The target is the growth inhibitor PemK from an Actinomycetes bacterium: MIPRTGEIWWVEYGQPHPQQPALQRPALVISPAEPETWSYENLVTIPFTKRNRNKFSEVQIDPSSDTGLSMTSWAQCELVRSMPSNSFLHRMGYIDSESWHRIRWTVQSFLDFD

The starting antibody Fv, numbered sequentially along each chain, is: VH: QVQLVQSGAEVKKPGSSVKVSCKASGGSITHSFISWVRQAPGQGLEWMGWIVALDGKTNYAQKFQGRVIITADESSNTAYMELNSLKSEDTAVYYCAKSEDPDDDESDDVWILVLAIWGQGTMVTVSS VL: DIVLTQTPLSLPVSLGDQASISCRSSQSAVNSAGINSLHWYLQKPGQSPKLLIYKGSKRASGVPDRFSGSGSGTDFTLKISRVEAEDLGVYFCSQVGSKNRNTFGAGTKLELK

Computed backbone of the complex, before any changes:
């Protein structure tokens, strides 16, 4: 299964040694879905944290059966990064449209050329 | 509040297969890692692999790769472990366990998953 | 592969004694970001294992404060300040690696003299 835009996945951040723990956390996939005739080796993600740091760059995502989150989490929009596809363990769920909209606006504020 | 209830004890002959069930109540297994762990009589714990029911993703310990098949059925909230080509050394109690993050004070940025909830175990005896 | 070595394998005690159990890992259980993947389980006679200590030193819910875990890197210790009858059983250390893979030590049986 290939991670697709708007999906929330369990991801290992960092370069884990096979015998050491990785920095596991949920992440939102924001890169476009891959056409059937080609494959992504890297996907663009926004990682989640379980800490509320009261940053405007971090968007609150509530637990639900749709998101697959077991607890309130915060999307760290400043930490947009590319991750190799083998870092993705399993799908957790999907982002809701309201949260997606807030994340888009937040990320756009960091990518504005004005 | 999640409870895991496993199928009953089984006696099998060498070369046959066994399939053990693990039914959850009080919560869904859909989004969770469900592991299987075995314990031979008088011996320690041996992790066999995990499944996530939502997408059917599995990960097996190298020792069991090619002999173990872990599956799940979301609609019945049940995970299964099938072990093929049984030998006498496969005689053991087989446990299912659900991973959870026990950390409730939000002190870390990352999730720490432990085997928090265990089934009662299923004795599988392999004898001629 | 991670190898966890527990010592001793059997620890006879009298009630009220202090007990100390060691777990040594072939690979660091603490990554460069400080995340500790070494955990302890207790399996009482006739029961399934139960989480006792996680992240090297944090007590699971309902675990009495007579249990303490310490250590870093490859060497970890579980201590019981005053052993009670309910503490008897087999103690396992566990290390979680990449891809949420689990490894267990061979166990330490805490038993009465």
């Amino acid at each position: 299964m290939i991670p697709r835009t708007g999906e929330i996945w369990w991801v290992e951040y960092g370069q884990p040694h096979p015998q050491q723990p990785a920095l596991q956390r949920p992440a939102l996939v924001i890169s476009p879905a891959e056409p059937e005739t080609w494959s992504y080796e890297n996907l663009v993600t926004i990682p989640f944290t379980k800490r509320n740091r009261n940053k405007f760059s971090e968007v609150q995502i509530d637990p639900s059966s749709d998101t697959g989150l077991s607890m309130t989490s915060w999307a760290q929009c400043e930490l947009v990064r590319s991750m190799p596809s083998n870092s993705f363990l399993h799908r957790m769920g999907y982002i809701d449209s309201e949260s997606w909209h807030r994340i888009r606006w937040t990320v756009q504020s960091f990518l504005d050329f004005d | 509040q999640v409870q895991l209830v496993q199928s009953g004890a089984e006696v099998k002959k060498p070369g046959s297969s066994v399939k053990v069930s693990c039914k959850a109540s009080g919560g869904s297994i859909t989004h969770s890692f469900i592991s299987w762990v075995r314990q031979a009589p008088g011996q320690g714990l041996e992790w066999m692999g995990w499944i996530v029911a939502l997408d059917g993703k599995t990960n097996y310990a190298q020792k069991f790769q090619g002999r173990v098949i872990i599956t799940a059925d979301e609609s019945s909230n049940t995970a299964y472990m099938e072990l093929n080509s049984l030998k006498s050394e496969d005689t053991a109690v087989y446990y299912c366990a659900k991973s959870e993050d026990p950390d409730d004070d939000e002190s870390d940025d990352v999730w720490i998953l432990v085997l928090a909830i265990w089934g009662q175990g299923t004795m599988v005896t392999v004898s001629s | 592969d991670i190898v966890l070595t527990q010592t001793p394998l059997s620890l006879p005690v009298s009630l009220g004694d202090q007990a100390s159990i060691s777990c040594r890992s072939s690979q660091s259980a603490v990554n460069s970001a400080g995340i500790n993947s070494l955990h302890w389980y207790l399996q009482k006679p006739g029961q399934s294992p139960k989480l006792l200590i996680y992240k090297g030193s944090k007590r699971a819910s309902g675990v009495p404060d007579r249990f303490s875990g310490s250590g870093s890197g490859t060497d970890f210790t579980l201590k019981i300040s005053r052993v009670e009858a309910e503490d008897l059983g087999v103690y396992f250390c566990s290390q979680v690696g990449s891809k949420n893979r689990n490894t267990f030590g061979a166990g330490t049986k805490l038993e009465l003299k």

All structures and binding outcomes here are computational predictions, and none comes from an assay.

Problem 1. Heavy-chain His31 hydrogen-bonds to the backbone of target Ser65 and Met92 and rests against Gly68. What follows from changing histidine 31 to leucine?

Solution. Predicted binding is about the same, and the parent sequence, the best so far, stays. Leucine loses the hydrogen bonds but touches target Gly68 and Met92, so nonpolar contact may compensate.

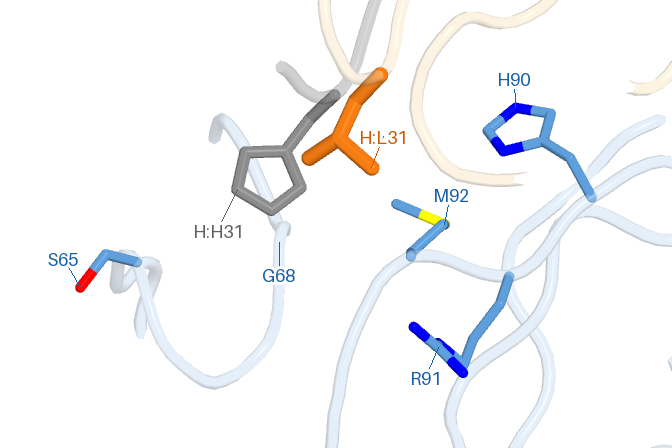
Heavy-chain histidine 31 (gray) to leucine (orange), with target Ser65, Gly68 and Met92 among the residues in blue. These views use one predicted model apiece and draw its polar contacts as dashes; the text counts only contacts that most of the models share.

Problem 2. Heavy-chain Asp108 only grazes target Lys50 and Arg51. Does changing aspartate 108 to serine matter?

Solution. The design ties in silico and is not kept. Serine brushes the same residues and target Thr49, suggesting that this peripheral charge contributes little.

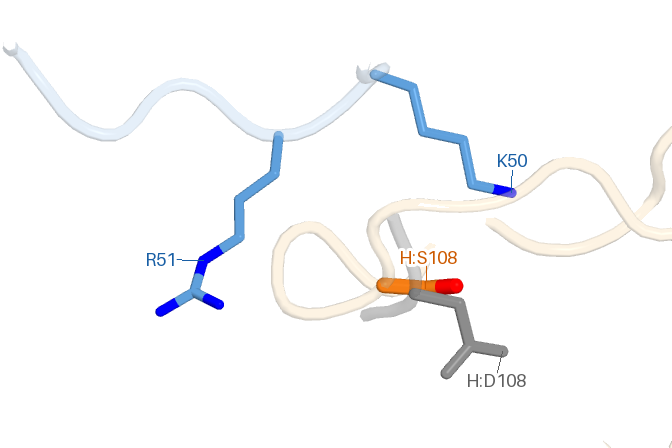
Heavy-chain aspartate 108 to serine, near target Lys50 and Arg51.

Problem 3. Heavy-chain Asp108 is peripheral, light-chain Gln27 contacts target Gln19, and light-chain Val96 skims target Pro21. What happens on changing aspartate 108 to tryptophan, glutamine 27 to asparagine and valine 96 to tryptophan?

Solution. The design underperforms badly in silico and is dropped. It has no reliable modelled placement, so contacts cannot explain the loss, though either tryptophan might be too bulky.

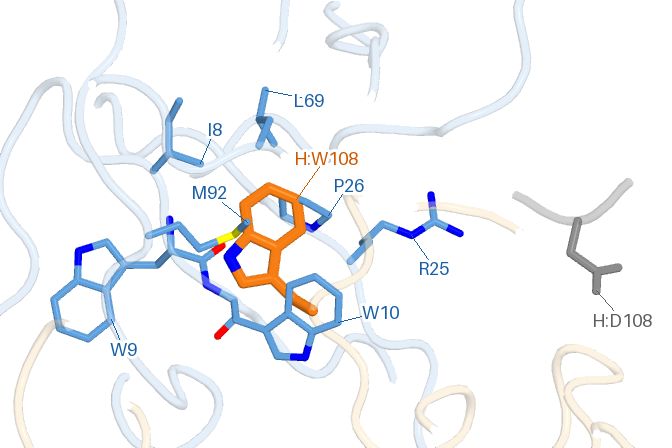
Heavy-chain aspartate 108 to tryptophan, overlaid on the parent's pose, with target Trp10, Arg25 and Pro26.

Problem 4. Light-chain Gly56 has no lasting target contact, and light-chain Val96 just reaches target Pro21. How does changing glycine 56 to alanine and valine 96 to threonine fare?

Solution. It comes out level in the prediction, so the parent sequence stands. Ala56 stays off the interface, while Thr96 touches target Ala22 and pairs backbones with it. Heavy-chain Trp111 loses its backbone hydrogen bond with target Gln24, perhaps offsetting that gain.

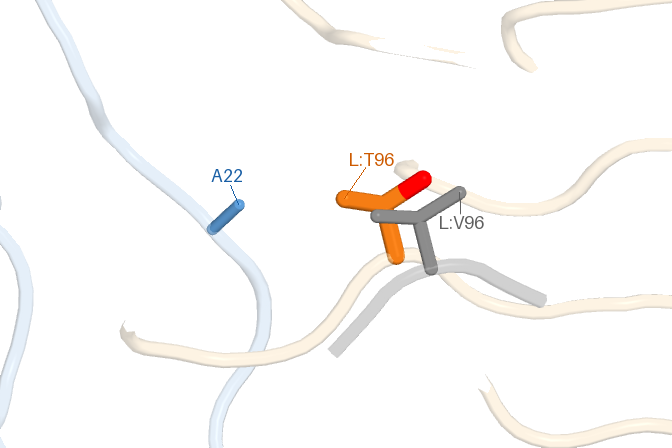
Light-chain valine 96 to threonine, beside target Ala22.

Problem 5. Heavy-chain Val110 lies against target Leu23, and its backbone hydrogen-bonds to target Lys50. What does changing valine 110 to tyrosine do?

Solution. The design is predicted to bind better and becomes the parent sequence. Tyrosine keeps both contacts and adds target Arg25. Its broad ring probably covers more of the leucine and arginine side chains than valine can reach.

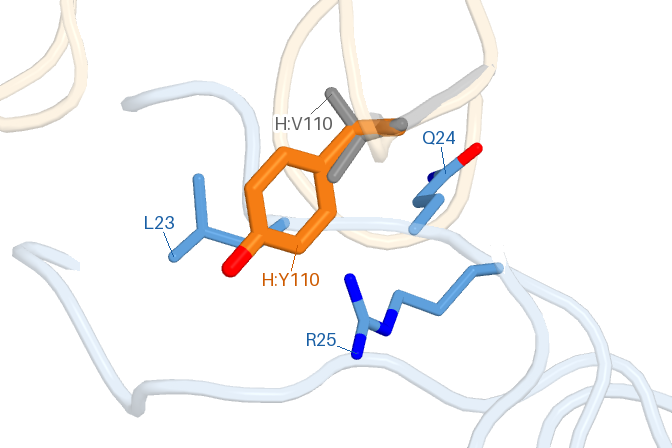
Heavy-chain valine 110 to tyrosine, with target Leu23, Gln24 and Arg25.

Problem 6. Light-chain Ser98 hydrogen-bonds to target Glu12 and pairs backbones with target Gln20. What comes of changing serine 98 to tyrosine?

Solution. This design outperforms the parent sequence in silico and replaces it. Tyrosine keeps the backbone pairing and trades the Glu12 hydrogen bond for packing along target Glu12, Gln15, Pro16 and His17. Covering this loop with a ring likely outweighs the lost bond.

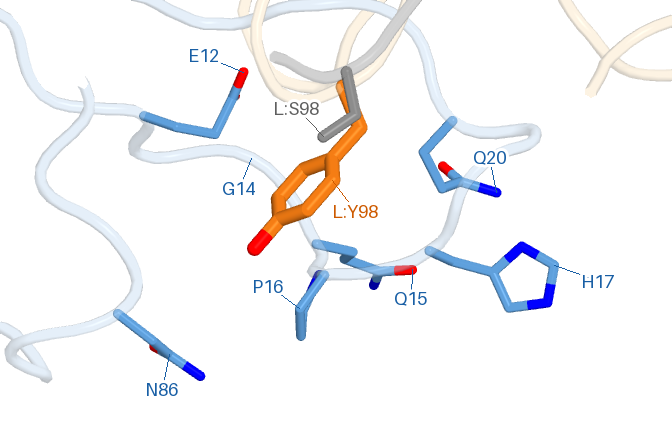
Light-chain serine 98 to tyrosine, with target Glu12, Gln15, Pro16, His17 and Gln20.

Problem 7. Heavy-chain Tyr110 now contacts target Leu23, Gln24 and Arg25, while light-chain Tyr98 covers the target's Pro16 loop. What about changing tyrosine 110 to tryptophan and tyrosine 98 to glutamate?

Solution. The pair is predicted to destabilize the complex, and both tyrosines stay. Trp110 keeps its neighbours and adds target Tyr13, but Glu98 retains only slight contact with target Glu12. Lost packing and repulsion between the glutamates are plausible causes, although neither change is tested alone.

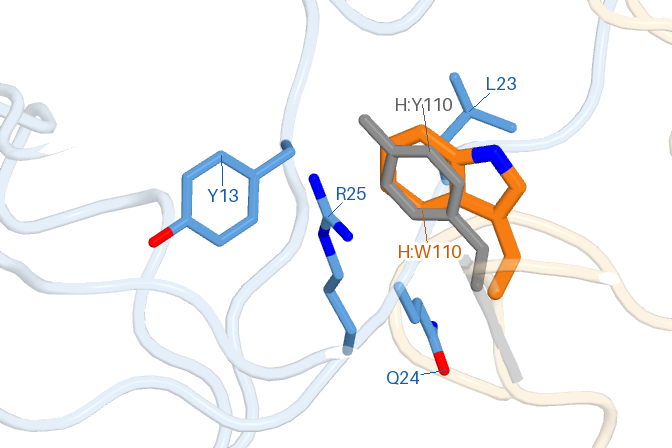
Heavy-chain tyrosine 110 to tryptophan, with target Tyr13, Leu23, Gln24 and Arg25.

Problem 8. Heavy-chain Leu113 leans on target Trp10, and light-chain Gly97 lightly touches target Glu12, Gln20 to Ala22, and Gln24. What results from changing leucine 113 to methionine and glycine 97 to aspartate?

Solution. The design comes out far behind in the prediction and is discarded. Met113 still meets target Trp10, Asp97 makes only glancing contacts, and light-chain Val96 loses its backbone bond with target Ala22. The binder's loop may need glycine's small size or flexibility, but methionine could share the blame.

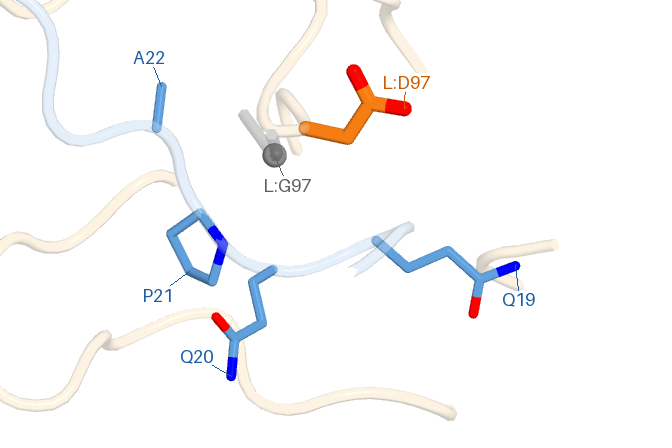
Light-chain glycine 97 to aspartate, near target Gln19, Gln20, Pro21 and Ala22.

Problem 9. Heavy-chain Leu54 touches target Met92, and heavy-chain Asp109 hydrogen-bonds to target Thr49 and salt-bridges to Arg53. Light-chain Asn31 contacts target Pro21 and Leu23 and bonds to the Ala22 backbone. What if we change leucine 54 to alanine, aspartate 109 to serine and asparagine 31 to serine?

Solution. Predicted binding hardly moves, leaving the parent sequence in place. Ala54 only brushes target Arg91, Ser109 keeps the bond to target Thr49, and Ser31 keeps the packing. The lost contacts, salt bridge included, seem dispensable or offset by gains elsewhere.

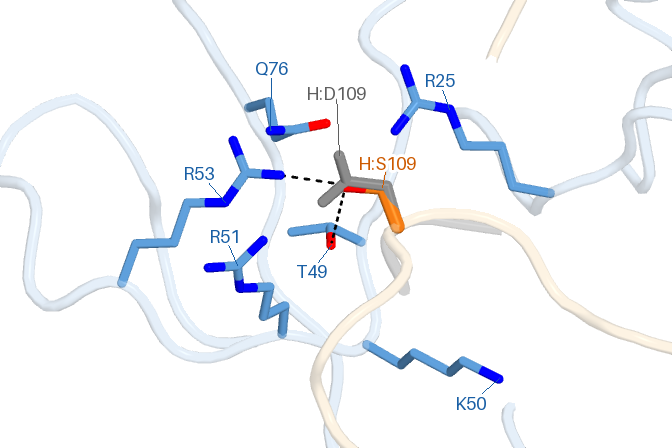
Heavy-chain aspartate 109 to serine, with target Thr49, Arg51 and Arg53.

Problem 10. Heavy-chain Asp108 skirts target Thr49 to Arg51, while its neighbour Asp109 engages target Thr49 and Arg53. How does changing aspartate 108 to isoleucine and aspartate 109 to proline turn out?

Solution. The design is predicted to bind much worse and is set aside. No dependable pose emerges to explain why. Since serine is tolerated at each position, proline's rigidity, isoleucine's branched bulk or losing both charges at once may be responsible.

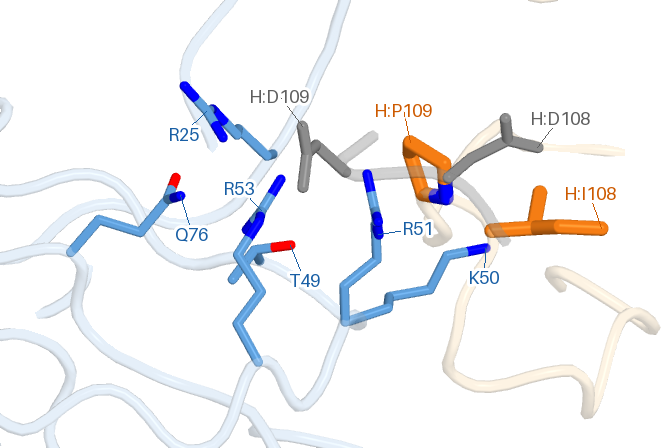
Heavy-chain aspartate 108 to isoleucine and aspartate 109 to proline, overlaid on the parent's pose near target Thr49, Lys50, Arg51 and Arg53.

Problem 11. Heavy-chain His31 touches target Gly68 and bonds to the Met92 backbone, whereas heavy-chain Ile112 has no consistent target partner. What is the effect of changing histidine 31 to leucine and isoleucine 112 to methionine?

Solution. Together they are predicted to stabilize the complex, and both are carried forward. Leu31 meets target Met92, Met112 reaches target Ala22, and heavy-chain Asp103 gains a salt bridge with target Lys50. Leucine alone is neutral in the first design, which points to the flexible methionine, though the parent sequence has since changed.

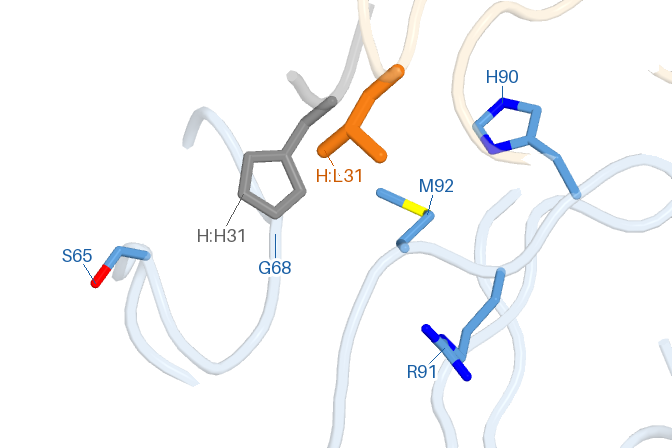
Heavy-chain histidine 31 to leucine, with target Gly68, His90 and Met92.

Problem 12. Heavy-chain Thr58 and Ser99 and light-chain Gly56 make no persistent target contact. What follows from changing threonine 58 to proline, serine 99 to alanine and glycine 56 to alanine?

Solution. The design comes out ahead in the prediction and becomes the parent sequence. None of the new residues holds onto the target, so their own contacts offer no explanation. Heavy-chain Tyr110 and Trp111 regain contact with target Lys50 and Met71, respectively, possibly through altered loop shape. No single change can be credited.

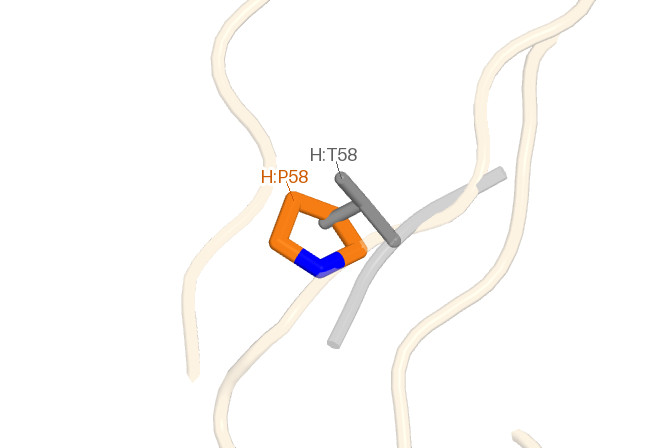
Heavy-chain threonine 58 to proline, with no target residue near enough to show.

Problem 13. Heavy-chain Asp101 forms a salt bridge with target Lys50. What does changing aspartate 101 to glycine do?

Solution. In silico it underperforms by a wide margin, so aspartate stays. Glycine loses touch with the target, and heavy-chain Asp103 also loses its bridge to Lys50. Charge pairing probably matters here, and glycine may also loosen the binder's loop.

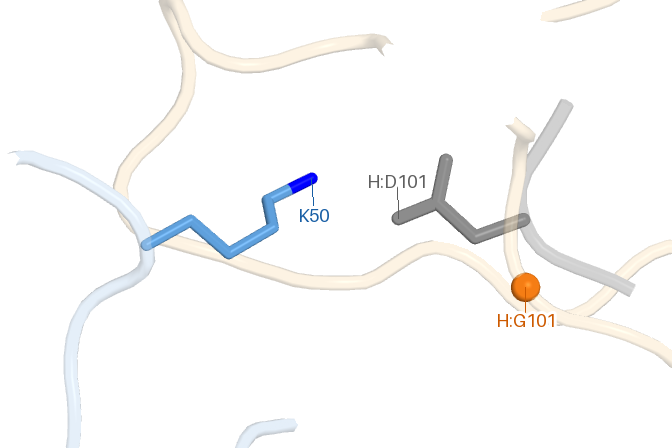
Heavy-chain aspartate 101 to glycine, beside target Lys50.

Problem 14. Light-chain Ser28 grazes target Pro21, light-chain Val96 pairs backbones with target Ala22, and light-chain Tyr98 covers target Glu12 and Gly14 to His17. What happens on changing serine 28 to asparagine, valine 96 to isoleucine and tyrosine 98 to alanine?

Solution. The design is predicted to bind worse and is not kept. Asn28 and Ile96 behave like their predecessors, but Ala98 holds only target Glu12 and the Gln20 backbone. The missing ring is the likeliest cause, though it is not isolated.

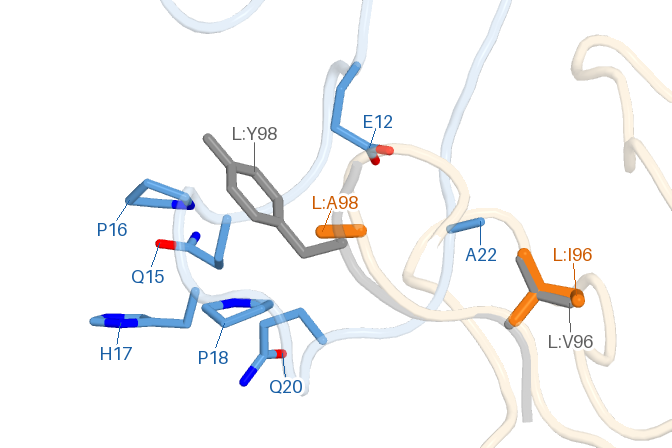
Light-chain tyrosine 98 to alanine and valine 96 to isoleucine, with target Glu12, Pro16, Gln20 and Ala22.

Problem 15. Light-chain Gln95 hydrogen-bonds to the backbone of target Gln19, and light-chain Tyr98 lies along the target's Pro16 loop. How does changing glutamine 95 to leucine and tyrosine 98 to histidine fare?

Solution. The prediction is about even, and the parent sequence remains. Leu95 loses its target contact, but His98 lies against target Glu12 and Pro16 to Pro18 and bonds to the Gln15 and Gln20 backbones. Another ring can apparently stand in for tyrosine.

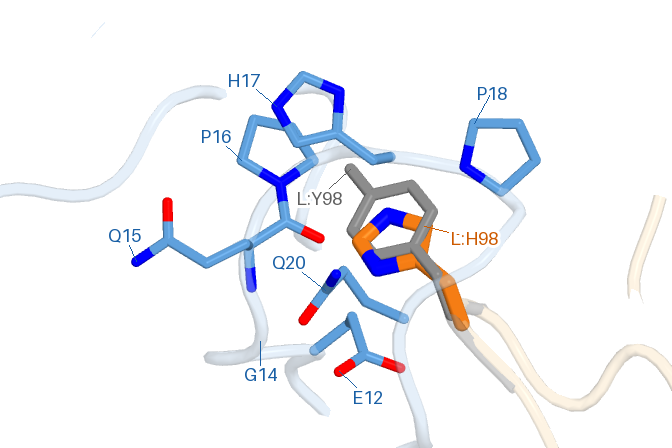
Light-chain tyrosine 98 to histidine, with target Glu12, Gly14 to Pro18, and Gln20.

The best design overall is that of Problem 12, predicted to bind far better than the start, with a confidently modelled interface. It carries heavy-chain Leu31, Pro58, Ala99, Tyr110 and Met112, and light-chain Ala56 and Tyr98: VH: QVQLVQSGAEVKKPGSSVKVSCKASGGSITLSFISWVRQAPGQGLEWMGWIVALDGKPNYAQKFQGRVIITADESSNTAYMELNSLKSEDTAVYYCAKAEDPDDDESDDYWMLVLAIWGQGTMVTVSS VL: DIVLTQTPLSLPVSLGDQASISCRSSQSAVNSAGINSLHWYLQKPGQSPKLLIYKASKRASGVPDRFSGSGSGTDFTLKISRVEAEDLGVYFCSQVGYKNRNTFGAGTKLELK

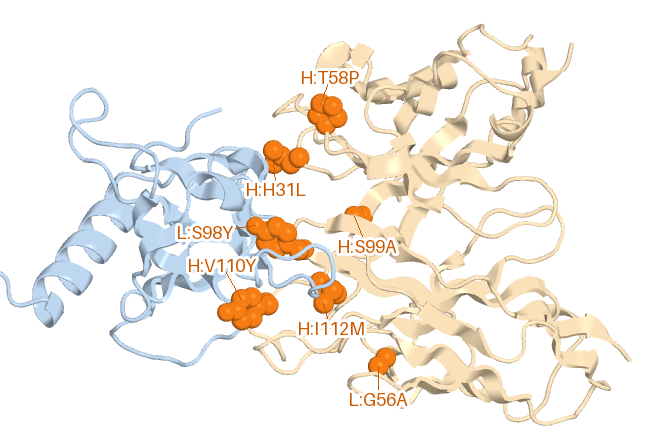
The final complex, with the target pale blue, the binder pale orange and the changed side chains as orange spheres.

Against this target, the predictions favor tyrosine at heavy-chain 110, over target Leu23 to Arg25, and a ring such as tyrosine or histidine at light-chain 98, along the target's Pro16 loop. They also favor aspartate at heavy-chain 101, facing target Lys50, whereas heavy-chain 108 and 109 each accept serine. Heavy-chain Phe33, Trp111 and Leu113 supply hydrophobic packing around target Trp10, although the two aromatics are never varied.

The predictions argue against removing heavy-chain Asp101. Less certainly, because the changes come in groups, they disfavor alanine or glutamate at light-chain 98, aspartate at light-chain 97, tryptophan at light-chain 96, bulky hydrophobic residues at heavy-chain 108 and proline at heavy-chain 109.